# Mutations at the interface of an antibody Fv and a DUF1871 protein

The target was a DUF1871 domain-containing protein from *Botrimarina mediterranea*: MRRVTGPQIEMVRPVLNKWDPIGVSQYVADEYDAYIADVVSLLLDGRSRDEIAAYLYRLGTEQIGLSGDQDRCLAAADKLLALDLPTEEY

The starting design was an antibody Fv: VH: QVQLQESGGGLVNLGGSMTLSCVASGFNIDTYEMSWVRQTPEKTLELVAAILPFVDLPYYPDTLKGRVTISRDNAKKTLYLQMSSLNFEDTALYYCARSEFLSHAMDYWGQGTTVTVSS VL: DIELTQSPPSLPVSLGDQVSISCRSSQSDNYSIFEKFIHWYLQKPGQSPKLVIYKLSNRASGVPDRFSGSGSGTDFTLKISRVAAEDLGLYFCSQSLYQPRTFGSGTKLEIK

Predicted structure:
């Protein structure tokens, strides 16, 4: 089982803040922190661009209550997949 | 009203297998992280398994990996736990719990179902 | 796995007392967001655990304002300013940042 680590959290956090579907990241740096561990888990599991974007879309619509923005979610997924996450063996 | 009801506990043999069920009502089980947490006779709480919202991506403690499976059936609003190679240390009260995204905490727990492993 | 050690394991009180329960994390990697993923649960006798405090210091719905949570780094505290009978039971801290979620060793709040 791959584990979420501090370095991975710190790499994902700015991408989620830039995704910022609510538009608050310039005021609230921790608005999306609750999602970091799940997003790291998706990346470590090798989920596709479309799967990651669908996950973000459902966060926006189901948890945050927004109308959804597929292009925003796809762009964030691309940035997440471009991260070179450090992996640690246990 | 949110409710979680576990079932499937009872007496099981050492080295055996079990399947527990948790029926959820009042919410969509697909949209929450769902977990199995057990409480030992010493009252220690331990995560057994969790499954992410929206995707079928489970995670398990390393000590249980390889002999535990969590799954859900969204149509039946039911969460499952399958566990094999049961040991005496698996004797516990098994809870089903929901984690809420905003709080990031387990905001609802069921009443639990007891599993007793015997020789 | 992240170990959470609570102190004391048993805390005898009189009703109306102010009490504090300590939770210490084994995590030595103190990323600044860890403390925001500390939660507290109360398990009354014969009941399931119930959420009391989430994300360090936020009270769950229906939890009275005599409950407060605080802490930083690896050391966290639940404070009850005037213990009532309904506050008695077994308290657990928990962390949810690192997978798997883990729970503290427990503190039993009981009458002297």
């Amino acid at each position: 089982m791959r584990r979420v680590t501090g370095p991975q959290i710190e790499m994902v956090r700015p991408v989620l803040n830039k995704w910022d579907p609510i538009g608050v990241s310039q005021y609230v740096a921790d608005e999306y922190d609750a999602y970091i561990a799940d997003v790291v888990s998706l990346l470590l599991d090798g989920r596709s661009r479309d799967e990651i974007a669908a996950y973000l879309y459902r966060l926006g619509t189901e948890q945050i209550g927004l109308s959804g923005d597929q292009d925003r979610c796809l762009a964030a997924a691309d940035k997440l997949l471009a991260l070179d996450l450090p992996t640690e063996e246990y | 009203q949110v409710q979680l009801q576990e079932s499937g506990g009872g007496l099981v043999n050492l080295g055996g297998s079990m399947t527990l069920s948790c029926v959820a009502s009042g919410f969509n089980i697909d949209t929450y992280e769902m977990s199995w947490v057990r409480q030992t006779p010493e009252k220690t709480l331990e995560l057994v398994a969790a499954i992410l919202p929206f995707v079928d991506l489970p995670y398990y403690p390393d000590t249980l990996k390889g002999r535990v499976t969590i799954s859900r059936d969204n149509a039946k609003k039911t969460l499952y736990l399958q566990m094999s190679s049961l040991n005496f240390e698996d004797t516990a009260l098994y809870y089903c719990a929901r984690s809420e995204f905003l709080s990031h905490a387990m905001d609802y727990w069921g009443q639990g179902t007891t599993v007793t492993v015997s020789s | 796995d992240i170990e959470l050690t609570q102190s004391p394991p048993s805390l005898p009180v009189s009703l109306g007392d102010q009490v504090s329960i300590s939770c210490r994390s084994s995590q030595s990697d103190n990323y600044s967001i860890f403390e925001k993923f500390i939660h507290w649960y109360l398990q009354k006798p014969g009941q399931s655990p119930k959420l009391v405090i989430y994300k360090l210091s936020n009270r769950a719905s229906g939890v009275p304002d005599r409950f407060s949570g605080s802490g930083s780094g690896t050391d966290f505290t639940l404070k009850i300013s005037r213990v009532a009978a309904e506050d008695l039971g077994l308290y657990f801290c928990s962390q949810s940042l690192y997978q798997p979620r883990t729970f503290g060793s427990g503190t039993k709040l009981e009458i002297k």

Binder residues carry H: or L: for the heavy or light chain, each numbered sequentially, while target residues have no prefix. All structures and binding effects were computed, not measured, and may be mistaken.

The site was largely helical. In CDR-H2, H:Phe54 lay against Tyr55, Arg58, Leu59, Glu62 and Gln63, and H:Leu57 against Ser41, Leu42 and Asp45. CDR-H3 reached Ala34, Tyr35, Leu59 and Gln63, while the light chain covered the surfaces around Ile9 and Asp33.

## The heavy-chain loops and CDR-L3

The first step, H:Leu52 to Met with H:Phe101 to Pro, strengthened the predicted interaction relative to the starting design. Methionine kept leucine's contact with Asp38 and added Leu42 and Tyr55, perhaps through its longer, flexible side chain. Proline retained Gln63 but gave up Tyr35 and Leu59. Both mutations were carried forward, although neither could be credited alone.

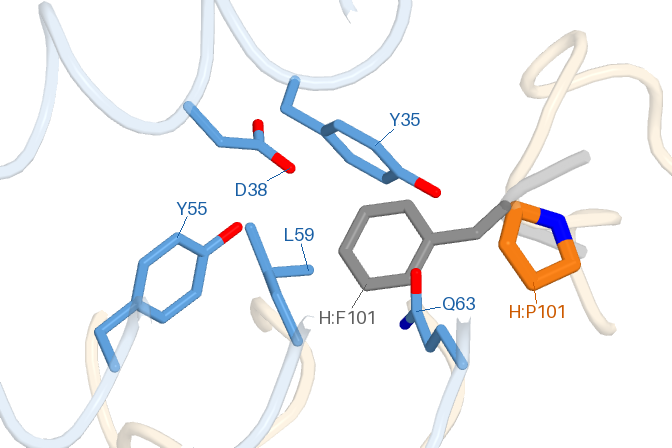
H:Phe101 to Pro beside Tyr35, Leu59 and Gln63, with the old side chain gray, the new one orange and target residues blue. These views use one predicted model apiece and draw its polar contacts as dashes; a bond that most other predictions lack is treated as absent in the text.

The binder with H:Pro101 to Asn and L:Tyr98 to Gln was predicted to be comparable to the best design so far. Asparagine added a hydrogen bond to Gln63. Glutamine left Thr5 and Ile9 for Val4, bonding to its backbone. Polar gains may have offset lost aromatic packing, and neither mutation was kept.

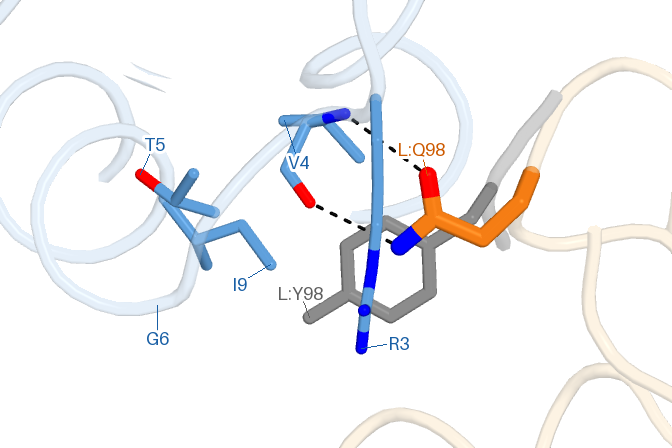
L:Tyr98 to Gln near Val4, Thr5 and Ile9.

When H:Pro53 to Lys and L:Gln99 to Tyr were introduced, the modelled complex was about as tight as before. Both positions had been marginal, but lysine now formed a salt bridge with Asp38 and tyrosine met Met1. However, H:Thr31 and H:Phe54 lost their hold on Gln63, possibly cancelling the gains. The pair was set aside.

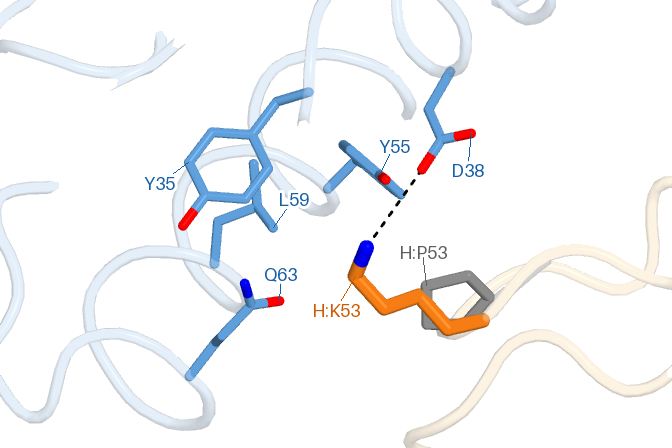
H:Pro53 to Lys near Asp38, Tyr55 and Gln63.

Following L:Phe37 to Pro and L:Tyr98 to Phe, the binder was expected to bind less tightly. L:Phe98 still reached Ile9, whereas proline lost the packing against Asp33 and Ala34. Removal of the L:Phe37 ring seemed the likelier cause, and both mutations were dropped.

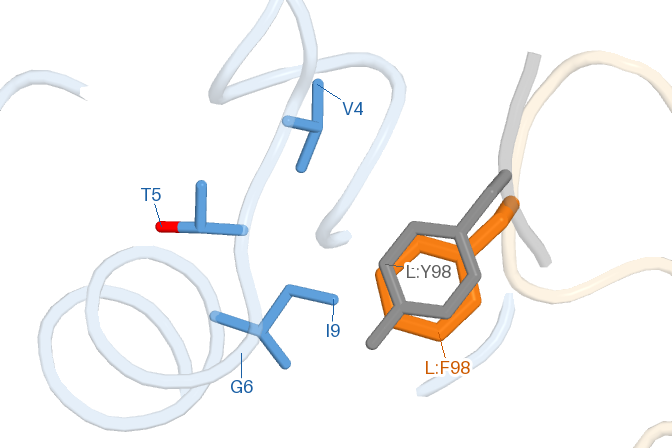
L:Tyr98 to Phe beside Val4, Thr5 and Ile9.

## CDR-H2 and CDR-L1

With H:Met52 to Val and H:Val55 to Asp, the complex was predicted to form far less readily. The shorter H:Val52 lost Leu42 and Tyr55 and only grazed Asp38. H:Asp55 gained a salt bridge with Arg47 but placed a charge against Leu42. Lost packing and the cost of desolvating a carboxylate may both have contributed, and the variant was discarded.

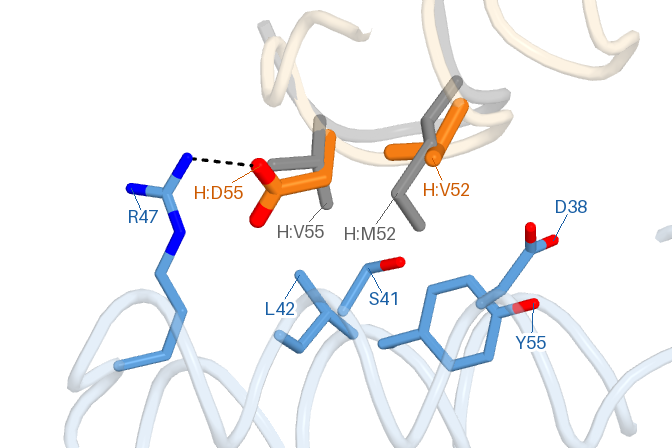
H:Met52 to Val and H:Val55 to Asp among Asp38, Leu42, Arg47 and Tyr55.

Relative to the best design so far, L:Tyr31 to Lys with L:Ile33 to Asn weakened the computed interaction. Lysine kept Glu10 and gained a backbone hydrogen bond with Arg13, but left Gly6 and Pro7. Asparagine exchanged packing on Asp33 for a hydrogen bond to Asp30. The new bonds apparently did not repay the lost packing, and neither mutation was retained.

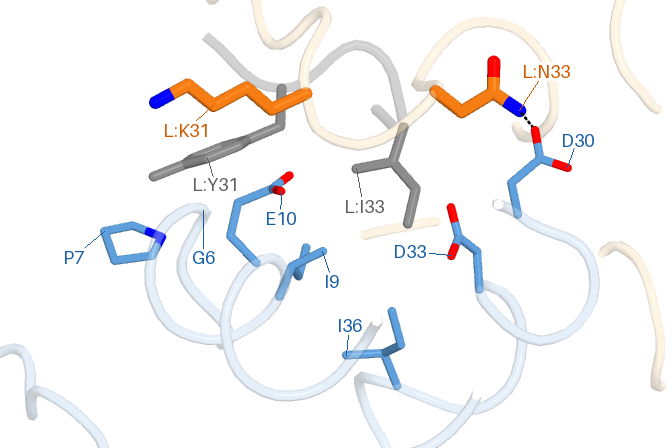
L:Tyr31 to Lys and L:Ile33 to Asn near Gly6, Pro7, Glu10, Asp30 and Asp33.

The design with H:Phe54 to Asp and H:Leu57 to Asp was a far weaker predicted binder and was rejected. It could not be placed reliably on the target, so its contacts were unknown. Plausibly, the mutations removed broad hydrophobic packing while bringing negative charges near Glu62 and Asp45.

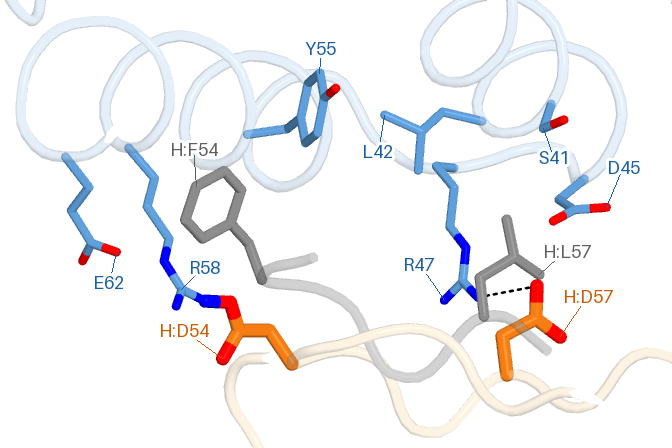
H:Phe54 to Asp and H:Leu57 to Asp with Leu42, Asp45, Tyr55, Arg58 and Glu62.

When H:Pro58 to Lys and H:Tyr59 to Phe were introduced, the modelled complex was tighter. Tyrosine had made no lasting contact in the best design so far, whereas phenylalanine lay against Met1 and Ser41, perhaps settling more easily without the hydroxyl. Neither residue at H:58 held the target, though removing proline could have altered the loop. Both mutations were carried forward.

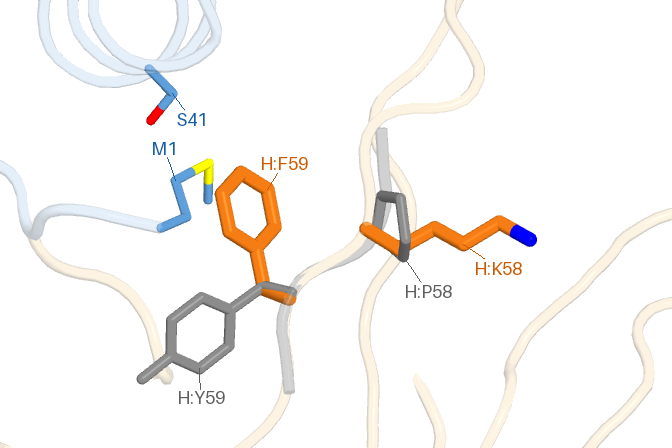
H:Pro58 to Lys and H:Tyr59 to Phe with Met1 and Ser41.

After H:Phe59 to Met and L:Tyr31 to Phe, the binder was expected to hold the target less tightly. Methionine kept Met1 but lost Ser41, and L:Phe31 kept Glu10 but lost Gly6 and Pro7. Either loss could have been responsible, and the pair was dropped.

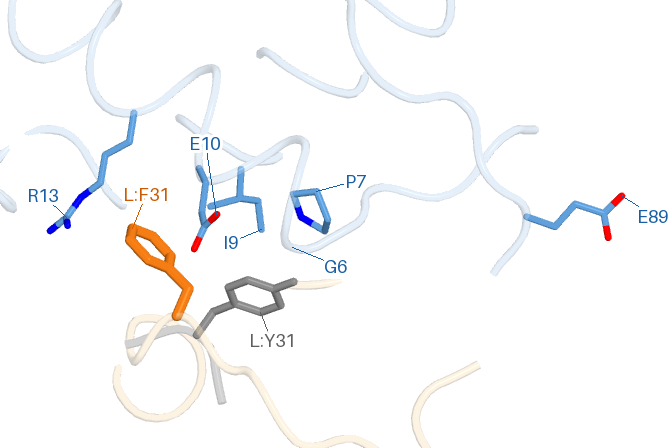
L:Tyr31 to Phe beside Gly6, Pro7 and Glu10.

With H:Pro53 to Thr and L:Leu97 to Ala, the complex was predicted to form about as readily. Threonine, like proline, only brushed Tyr55 and Gln63. Alanine lost leucine's packing on Ile9, suggesting that this contact was dispensable. The best design so far remained unchanged.

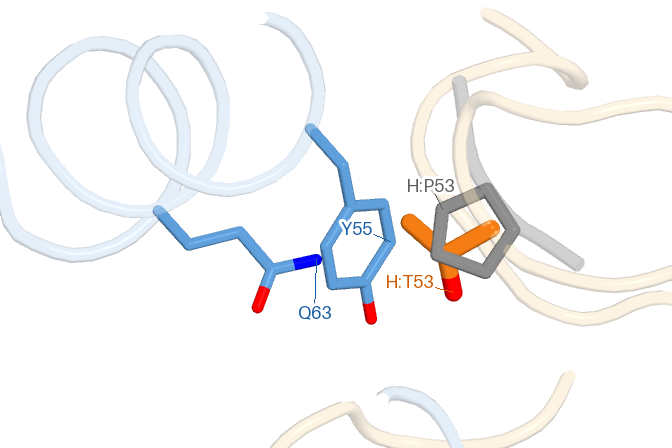
H:Pro53 to Thr near Tyr55 and Gln63.

The next step, H:Met52 to Trp with H:Pro53 to Gly, made the computed interaction far weaker and was not kept. No dependable binding arrangement emerged. Tryptophan may have been too bulky for methionine's place among Asp38, Leu42 and Tyr55, and glycine may have loosened the loop.

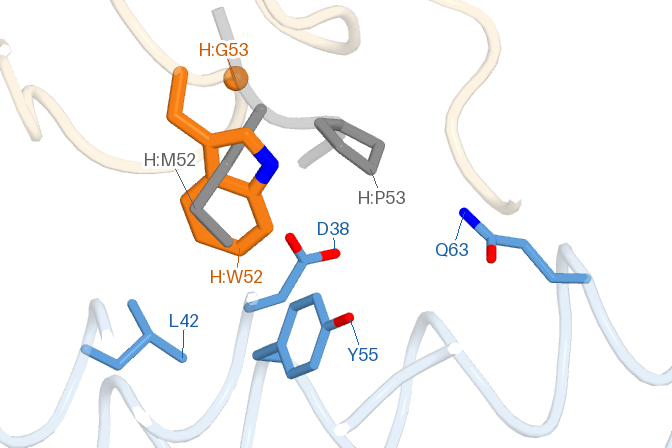
H:Met52 to Trp and H:Pro53 to Gly with Asp38, Leu42, Tyr55 and Gln63.

## CDR-H3 and the surrounding loops

The design with H:Leu102 to Lys and L:Leu56 to Val was a stronger predicted binder than the best design so far. H:Leu102 had scarcely reached Ala34 and Tyr35, whereas lysine formed a salt bridge with Glu31. Position L:56 made no stable contact before or after, so the charge pair was the likelier explanation, although it was not tested alone. Both mutations were carried forward.

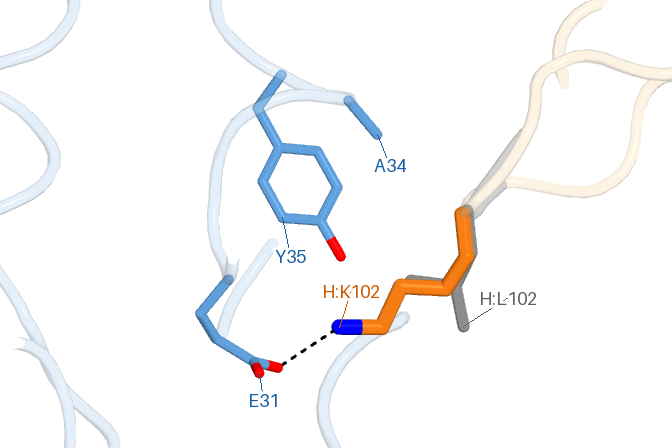
H:Leu102 to Lys near Glu31, Ala34 and Tyr35.

When H:Asp30 to Glu and L:Tyr31 to Trp were introduced, predicted binding was essentially unchanged. Glutamate preserved the salt bridge with Arg58. Tryptophan traded Gly6 and Pro7 for packing on Ile9 and a hydrogen bond to Glu10, apparently an even exchange. Neither was adopted.

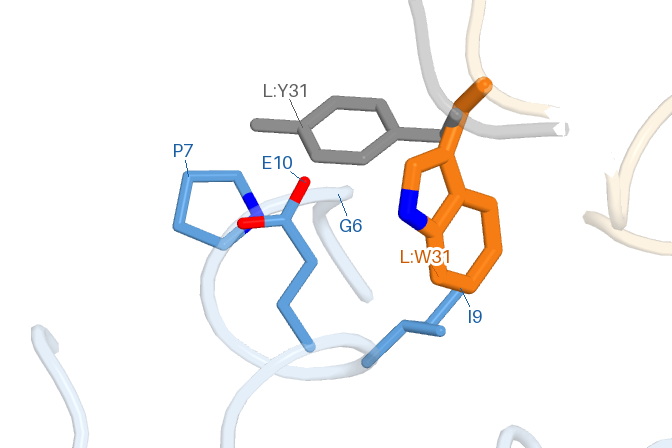
L:Tyr31 to Trp beside Gly6, Pro7, Ile9 and Glu10.

Following H:Pro101 to Leu and L:Ile33 to Pro, the binder was expected to bind less tightly. H:Leu101 simply maintained the contact with Gln63, while L:Pro33 left Ile9 and Asp33 for Arg13. Lost packing or a constrained CDR-L1 backbone may have been the cause, and the pair was discarded.

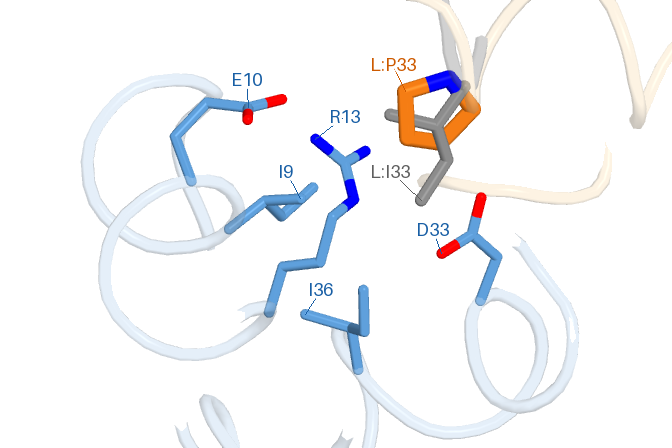
L:Ile33 to Pro near Ile9, Arg13 and Asp33.

With H:Phe54 to Asn and L:Leu97 to Asp, the complex was predicted to form far less readily, and neither mutation was kept. The structure was too uncertain to assign contacts. Since alanine had been tolerated at L:97, suspicion fell on losing the ring that lay against Tyr55 and Leu59, although a charge beside Ile9 could also have been costly.

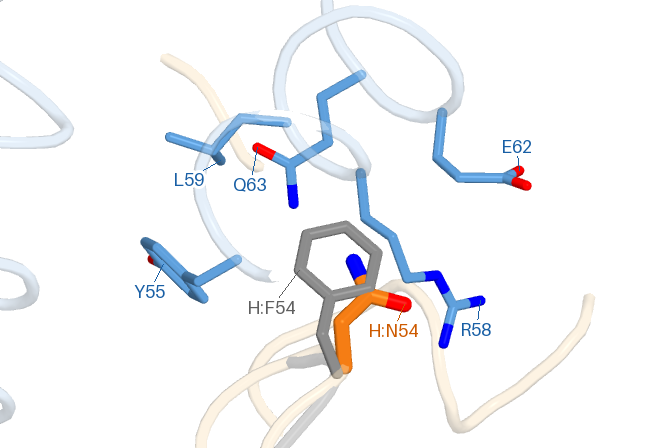
H:Phe54 to Asn, laid onto the earlier design's pose, with Tyr55, Arg58, Leu59, Glu62 and Gln63.

## The interface as a whole

The best design overall combined H:Met52, H:Lys58, H:Phe59, H:Pro101, H:Lys102 and L:Val56. Its interface was modelled with confidence, and its predicted binding was far better than that of the starting design.

Its sequence was: VH: QVQLQESGGGLVNLGGSMTLSCVASGFNIDTYEMSWVRQTPEKTLELVAAIMPFVDLKFYPDTLKGRVTISRDNAKKTLYLQMSSLNFEDTALYYCARSEPKSHAMDYWGQGTTVTVSS VL: DIELTQSPPSLPVSLGDQVSISCRSSQSDNYSIFEKFIHWYLQKPGQSPKLVIYKVSNRASGVPDRFSGSGSGTDFTLKISRVAAEDLGLYFCSQSLYQPRTFGSGTKLEIK

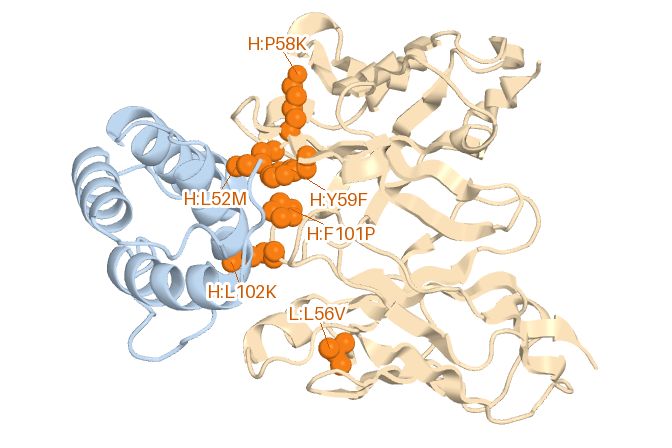
The final complex, with the target pale blue, the binder pale orange and side chains that differ from the start as orange spheres.

Because mutations came in pairs, preferences at single positions remained inferences. The predictions favored a hydrophobic CDR-H2: an aromatic ring at H:54 against Tyr55 and Leu59, flexible methionine at H:52 reaching Leu42 and Tyr55, leucine at H:57, and phenylalanine at H:59 beside Ser41. Around this patch they favored complementary charges, with lysine at H:102 facing Glu31 and either acidic residue at H:30 facing Arg58. In the light chain, they favored tyrosine or tryptophan at L:31 near Glu10, isoleucine at L:33, and phenylalanine at L:37 over Asp33 and Ala34.

They disfavored small polar or acidic replacements for the hydrophobic residues of CDR-H2, a much shorter or bulkier residue at H:52, and proline at L:33 or L:37. New hydrogen bonds and salt bridges brought no predicted gain when they came at the expense of existing packing.